The target is a DUF86 domain-containing protein from unclassified Halobacteriales.

Target sequence: MTDRTVAAEKLRLVDQYTDELREMRDVPRDEYLADVMRQRAVERSFMNAIQACIDIAEHVRATEGLAPDGTSKEAVEALGDAGIVSAETESRLIEAVGFRNVLAHRYGSIDHDVVYDLLHEDVAWLERFKREVARWLAE

Starting nanobody (VHH), numbered sequentially along the chain: EVQLQASGGGLVQAGGSLRLSCAASRSILDFMLTGWYRQAPGKQRELVASIFNDGIIEYPDSVKGRFAISRDNAENTVYLQMNSLKPEDTAVYYCNTFSLDDGSFWGQGTQVTVSS

Structure prediction before any mutation:
Amino acid sequence: MTDRTVAAEKLRLVDQYTDELREMRDVPRDEYLADVMRQRAVERSFMNAIQACIDIAEHVRATEGLAPDGTSKEAVEALGDAGIVSAETESRLIEAVGFRNVLAHRYGSIDHDVVYDLLHEDVAWLERFKREVARWLAE
Amino acid sequence: EVQLQASGGGLVQAGGSLRLSCAASRSILDFMLTGWYRQAPGKQRELVASIFNDGIIEYPDSVKGRFAISRDNAENTVYLQMNSLKPEDTAVYYCNTFSLDDGSFWGQGTQVTVSS
Repeated sequence: MTDRTVAAEKLRLVDQYTDELREMRDVPRDEYLADVMRQRAVERSFMNAIQACIDIAEHVRATEGLAPDGTSKEAVEALGDAGIVSAETESRLIEAVGFRNVLAHRYGSIDHDVVYDLLHEDVAWLERFKREVARWLAE
Repeated sequence: EVQLQASGGGLVQAGGSLRLSCAASRSILDFMLTGWYRQAPGKQRELVASIFNDGIIEYPDSVKGRFAISRDNAENTVYLQMNSLKPEDTAVYYCNTFSLDDGSFWGQGTQVTVSS
């Protein structure tokens, strides 16, 4: 049985970190590439947002009895199989698990051009995840 | 706490139209999600329209093109315009709000009956 309070609290974190990403992306590429403090803040917010999404998937998998053992990828797939998130959102979150792993393990070697591109193109899936989970919680 | 008052239901011939209203006791912009659901006797409640605080609107295929959700933020009211009504649209219609802080609130239903 899903604890609504736990899932809602984690979704609040997704919302918060997505807002932070939106606020930080309004800079030219050359300014971003020269601003180490902004780079670190963006990377932290991405990692935290993605981790909150993973935590929701793992929590729901466990409490709904979908697949209590397994990887983060398997937890995300379970949400998609249960119809809690769309196939598009499932696919993007699986890719984001990989990106989060890169961020967690490769400090100082991150390709900042790639992160800048993701900051400007990739926030939309976080909003979609938020909406899909919110609808499931409302029902 | 939130109070929702749904109204506008009634009896209508197939092909006809109805407009449902849902008046909220506070600003509908405070909610992450506002929507309309329906439940026919012996069936599960199903979504028929939703509008998010960012303005994104979603409909299931069964009503897409026939139903339109809208809101009047000044009146704290959400509407459901139902056109080209079919007997299978017969149900009790409920409005709903959701926010992370307050959870989910449901209005009392309004009956829509579509005769052939």

All structures here are computed, so every effect on binding is a prediction rather than a measurement.

Q: Trial 1 makes D101→N and G103→R in the nanobody's CDR3. The starting design has no reliable placement on the target, so neither has known contacts. True or false: the variant is predicted to bind less tightly.

A: True, and it has no settled position either. The loop loses a negative charge and gains a positive one, but no contacts explain the decline.

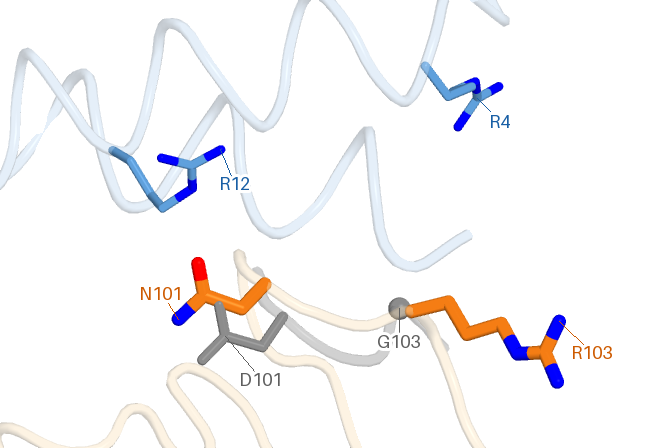
D101→N and G103→R by target R4 and R12, with old side chains gray, new ones orange and target residues blue. These views use one predicted model apiece and draw its polar contacts as dashes; the text counts only contacts that most of the models share.

Q: Trial 2 makes I56→E in CDR2 and F98→Y in CDR3, again with no known contacts. In what direction, if any, would they move predicted binding?

A: Downward. Both add polarity to hydrophobic side chains, but with the variant still unplaced, the cause is unclear. The start remains the working design.

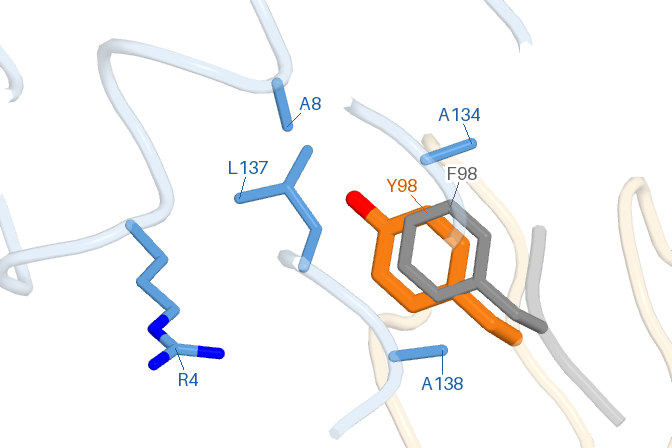
F98→Y with target R4, A8, A134, L137 and A138.

Q: Trial 3 makes L100→F in CDR3, where the leucine has no established partner. Could it weaken the interaction?

A: Unlikely; it is predicted to strengthen it. The nanobody now takes a definite position, with F100 against target L11, R12 and D15. A broad, flat ring probably covers this helical surface better than leucine does. The mutation joins the working design.

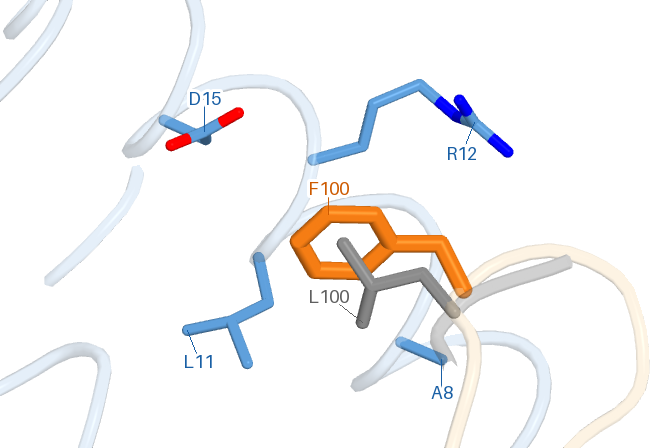
L100→F with target A8, L11, R12 and D15.

Q: Trial 4 makes F52→D and D54→Y in CDR2. F52 rests on target R131, while D54 forms a salt bridge with R131 and sits near the like-charged target E127. Is binding unchanged?

A: No, predicted binding goes down, and the placement becomes uncertain. R131 loses both existing partners, and moving the ring and the acid to each other's positions apparently does not replace them.

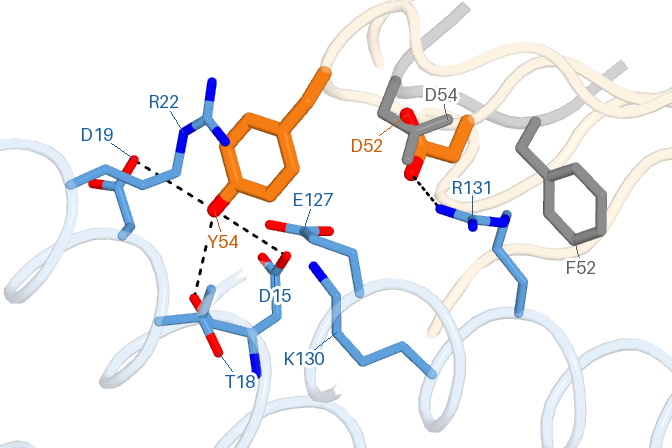
F52→D and D54→Y amid target D15, E127, K130 and R131.

Q: Trial 5 makes F52→Y and N53→D in CDR2. F52 lies against target R131, and N53 has no consistent contact. Good idea or bad idea for binding?

A: Good idea; predicted affinity rises, and both mutations are kept. Y52 stays on R131, while D53 comes near target D15, a like charge. Elsewhere, nanobody N96 gains a hydrogen bond to the backbone of target A138, and nanobody M32 leaves R131. A small shift in seating may help, but neither mutation can be credited alone.

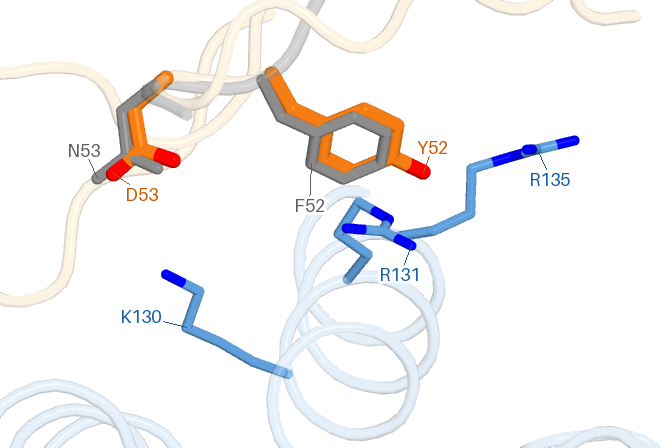
F52→Y and N53→D with target K130, R131 and R135.

Q: Trial 6 makes N96→L and F98→I in CDR3. N96 hydrogen-bonds to the backbone of target A138, and F98 nestles among target A8, A134, L137 and A138. True or false: the variant is predicted to bind less tightly than the working design.

A: True, by a wide margin, and it has no dependable position. Leucine's side chain cannot hydrogen-bond, and isoleucine may fill the nonpolar patch less fully than a ring.

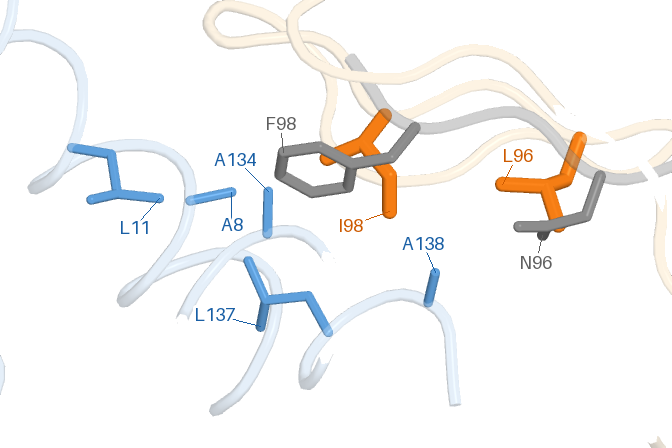
N96→L and F98→I with target A8, L11, A134, L137 and A138.

Q: Trial 7 makes L33→I in CDR1 and F98→M in CDR3. L33 touches target R135, and F98 covers the patch around target A134 and L137. Which way, if at all, would predicted binding move?

A: Sharply downward, with no clear placement. Both replacements are hydrophobic, so shape may be the issue: isoleucine branches next to the backbone, and methionine is flexible where phenylalanine is flat and rigid.

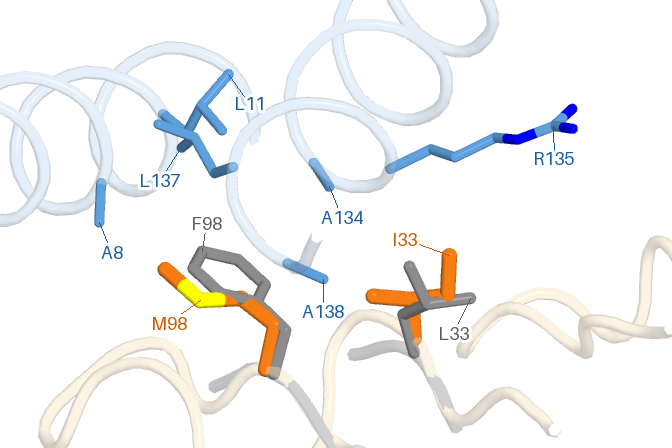
L33→I and F98→M with target A8, A134, R135, L137 and A138.

Q: Trial 8 makes M32→W in CDR1 and F98→Q in CDR3. M32 lies along target K130 and A134, beside the patch that F98 occupies. Could these weaken the interaction?

A: Yes, the predicted loss is large, and the model cannot seat the variant. Tryptophan may be too bulky, and glutamine offers a polar amide to a nonpolar surface.

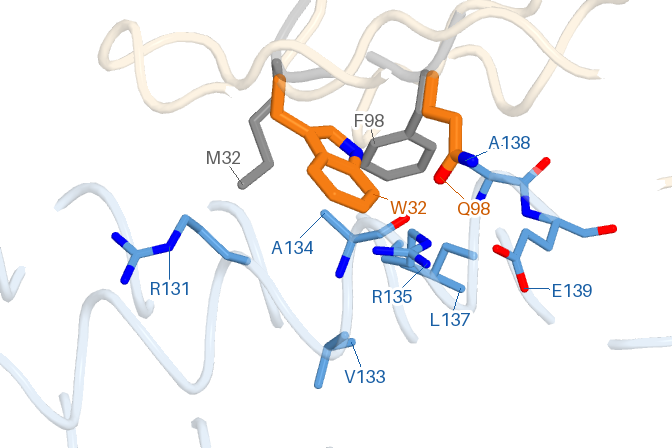
M32→W and F98→Q, overlaid on the earlier design's pose, with target R131, A134, L137 and A138.

Q: Trial 9 makes M32→R in CDR1 and D54→L in CDR2. M32 contacts target K130 and A134, and D54 pairs with target R131 near E127. Is binding unchanged?

A: No, predicted binding falls steeply and the placement is lost. Arginine would put positive charge beside K130, while leucine gives up the salt bridge. Any relief of repulsion from E127 seems insufficient.

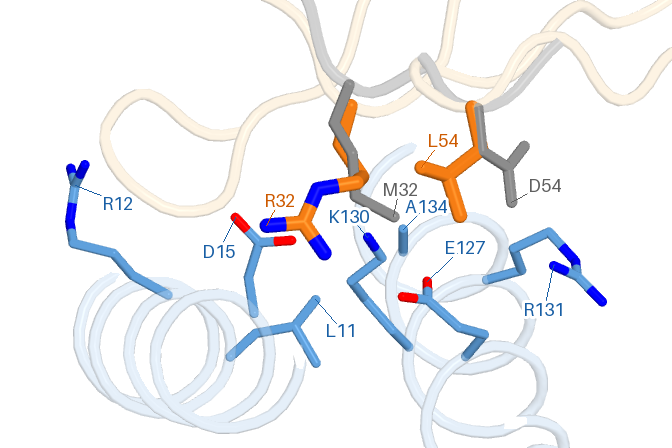
M32→R and D54→L, overlaid on the earlier design's pose, with target E127, K130, R131 and A134.

Q: Trial 10 makes Y52→G in CDR2, where the tyrosine leans on target R131. Good idea or bad idea for binding?

A: Bad idea; predicted binding drops greatly. G52 keeps no regular contact, and nanobody N96 loses its bond to target A138, although nanobody L33 reaches target A134. This lone mutation suggests that the ring matters, probably as a broad surface for the arginine, though glycine may also loosen the loop.

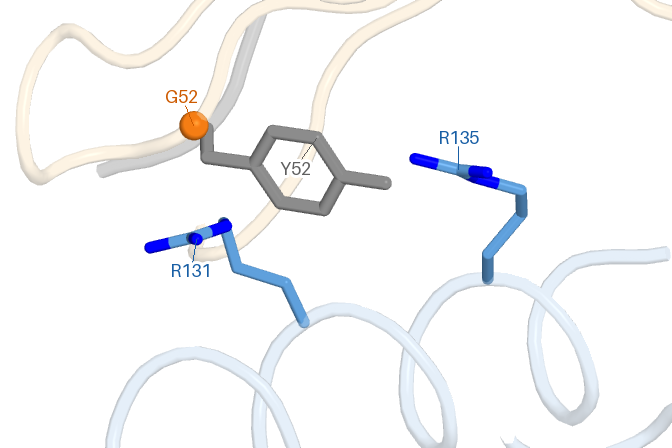
Y52→G with target R131 and R135.

Q: Trial 11 makes E58→D in CDR2 and F100→D in CDR3. E58 forms a salt bridge with target R135, and F100 covers target L11, R12 and D15. True or false: the variant is predicted to bind less tightly.

A: True, much less, and no reliable arrangement emerges. D100 trades the helpful ring for a negative charge near D15, and the shorter D58 may fall short of R135.

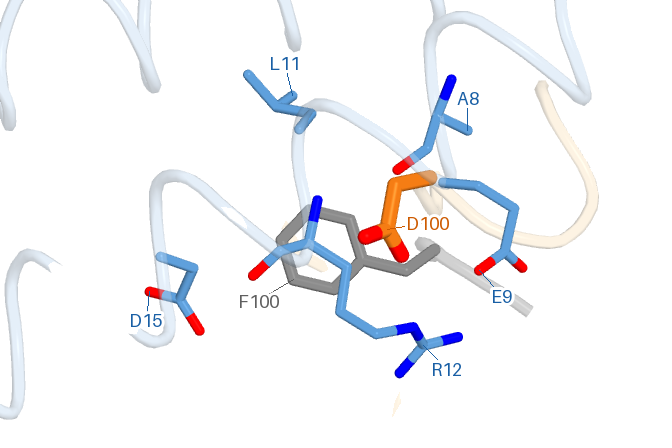
F100→D, overlaid on the earlier design's pose, with target A8, E9, L11, R12 and D15.

Q: Trial 12 makes D54→E in CDR2 and S104→N in CDR3. D54 pairs with target R131 close to E127, and S104 touches target A138 and hydrogen-bonds to its backbone. In what direction, if any, would predicted binding move?

A: Far downward, leaving the position unresolved. Both mutations keep similar chemistry but lengthen the side chain, so one or both contacts may depend on exact reach.

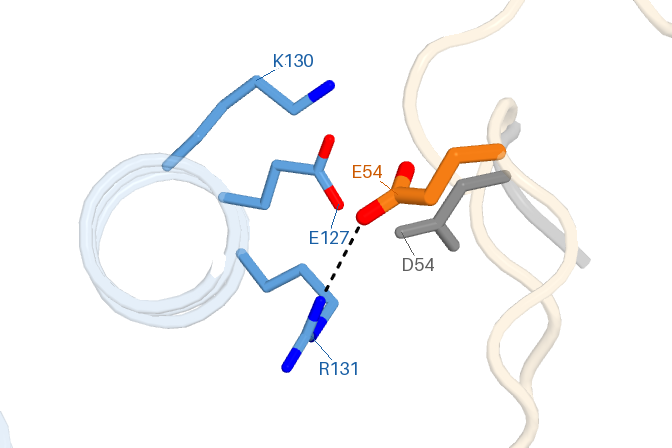
D54→E with target E127, K130 and R131.

Q: Trial 13 makes I56→L in CDR2 and D101→P in CDR3. I56 sits against target R131, and D101 forms a salt bridge with target R12. Could these weaken the interaction?

A: Yes, they likely weaken it greatly, and the model finds no firm placement. Proline removes the charge pair and constrains the backbone next to F100. That seems the likelier cause, though leucine's share is unknown.

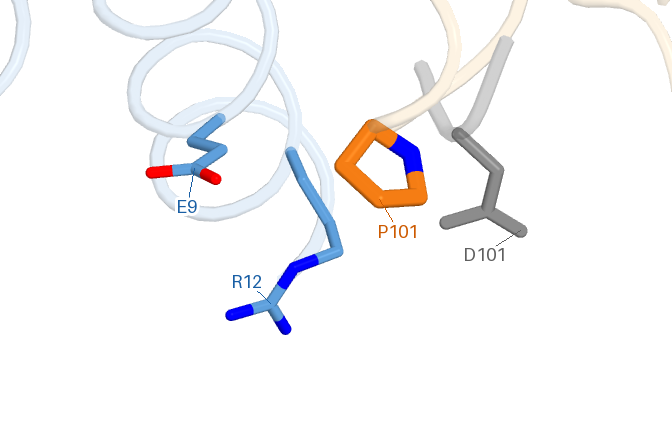
D101→P with target E9 and R12.

Q: Trial 14 makes M32→N in CDR1 and F98→A in CDR3. M32 rests on target K130 and A134, and F98 on target A8, A134, L137 and A138. Is binding unchanged?

A: No, predicted binding plunges, with no trustworthy position. Both side chains shrink, probably leaving the nonpolar surface around A134 uncovered.

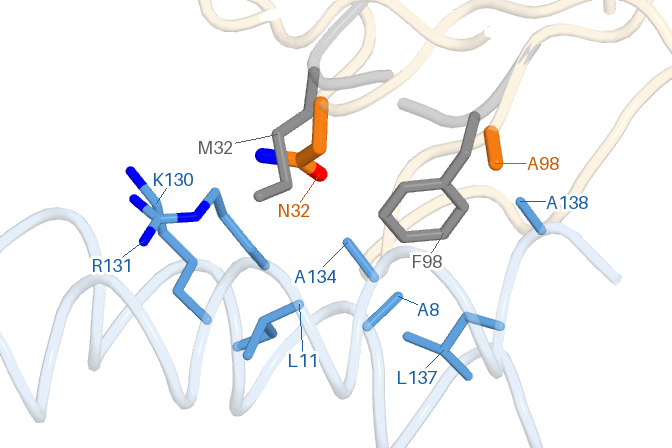
M32→N and F98→A, overlaid on the earlier design's pose, with target A8, K130, A134, L137 and A138.

Q: Trial 15 makes L33→A and T34→P in CDR1. L33 touches target R135, and T34 has no lasting contact. Good idea or bad idea for binding?

A: Good idea; predicted affinity rises greatly, and both mutations enter the working design. A33 fits against target A134 and R135, and the backbones of A33 and P34 hydrogen-bond to R135. Nanobody Y37 gains a hydrogen bond to R135 and Y52 comes to lie against it, while nanobody E58 loses its salt bridge there. Nanobody D53 now pairs with target K130.

The smaller alanine may let the helix come closer, and proline may hold the backbone ready to receive the arginine. Their separate contributions are untested.

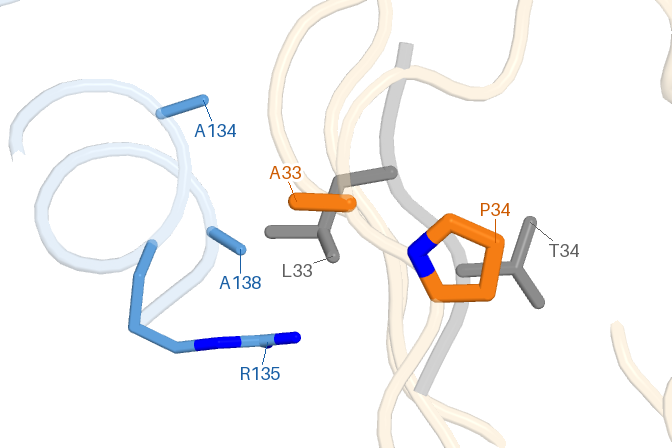
L33→A and T34→P with target A134, R135 and A138.

Q: Trial 16 makes I56→V and I57→L in CDR2. I56 contacts target R131, and I57 has no regular partner. True or false: the variant is predicted to bind less tightly than the working design.

A: False; predicted binding is roughly equal. V56 still meets R131 and L57 stays out of contact, although nanobody Y52 loses a hydrogen bond to target R135. Valine's similar branching may be enough here. Neither mutation is kept.

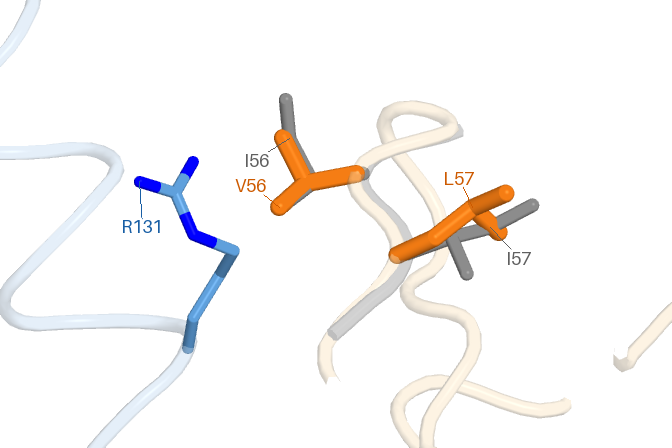
I56→V and I57→L with target R131.

Q: Trial 17 makes I56→M in CDR2 and F100→M in CDR3. I56 lies on target R131, and F100 on target L11, R12 and D15. Which way, if at all, would predicted binding move?

A: Downward. M56 keeps R131, but M100 touches A8 and R12, leaving L11 and D15. Nanobody M32 picks up L11, while nanobody F98 slips off target A134. Losing the ring plausibly unsettles the neighboring packing, though M56 may contribute.

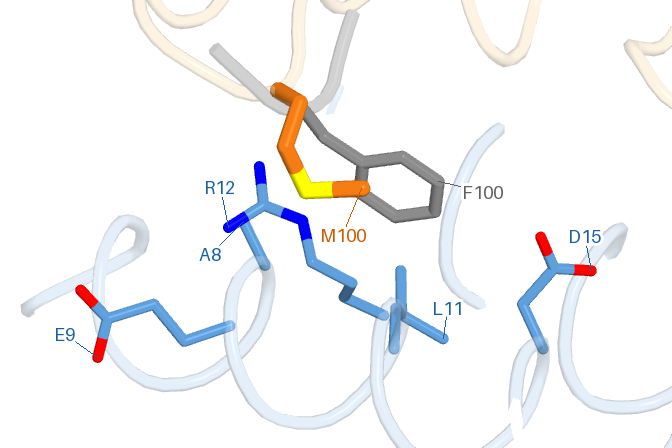
F100→M with target A8, E9, L11, R12 and D15.

Q: Trial 18 makes S50→E in CDR2, where the serine hydrogen-bonds to target R135. Could it weaken the interaction?

A: Yes, the predicted loss is large, and the placement dissolves. Glutamate complements arginine's charge, but R135 is already closely surrounded, and the longer side chain probably has no room.

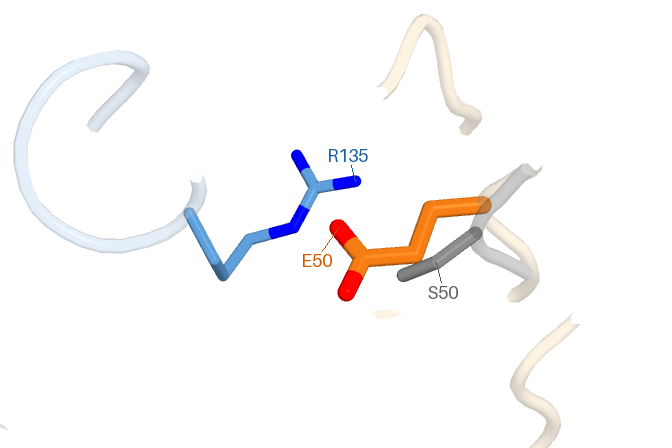
S50→E, overlaid on the earlier design's pose, with target R135.

The best design overall comes from trial 15 and carries L33→A, T34→P, F52→Y, N53→D and L100→F. It has a confidently modelled interface and is predicted to bind far better than the start.

Final sequence: EVQLQASGGGLVQAGGSLRLSCAASRSILDFMAPGWYRQAPGKQRELVASIYDDGIIEYPDSVKGRFAISRDNAENTVYLQMNSLKPEDTAVYYCNTFSFDDGSFWGQGTQVTVSS

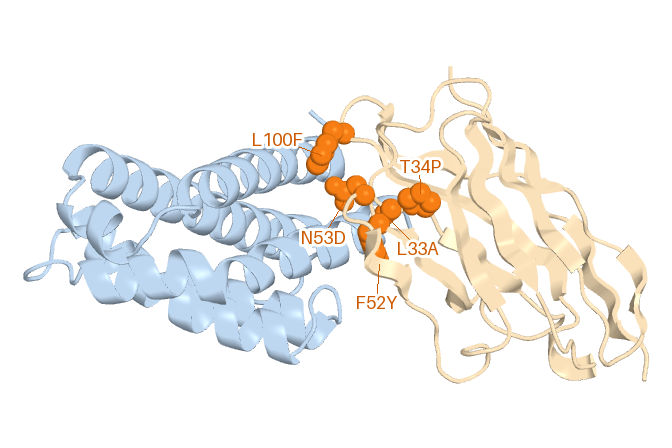
The whole final complex, with the target pale blue, the nanobody pale orange and side chains that differ from the start as orange spheres.

The predictions favor a binder that encloses target R135 with close-fitting hydrogen bonds. These come from the nanobody backbone at A33 and P34, a small serine at 50, and Y37, Y52 and N96. Target R131 is best served by a ring at nanobody position 52, an aspartate at 54 and a branched hydrophobic residue at 56. Nanobody D53 and D101 supply negative partners for target K130 and R12.

The predictions also favor phenylalanine at nanobody position 100, over target L11, R12 and D15, and at 98, over target A8, A134, L137 and A138. Every replacement of F98 fares worse, though always alongside another mutation. Nanobody M32 rests on target K130, N96 and S104 bond to the backbone of target A138, and framework Y37 and W106 meet target E139.

The changes to avoid, by these predictions, are removing the rings, giving up the charge pairs with target R12 and R131, and lengthening side chains at snug polar contacts, even when the new charge looks complementary.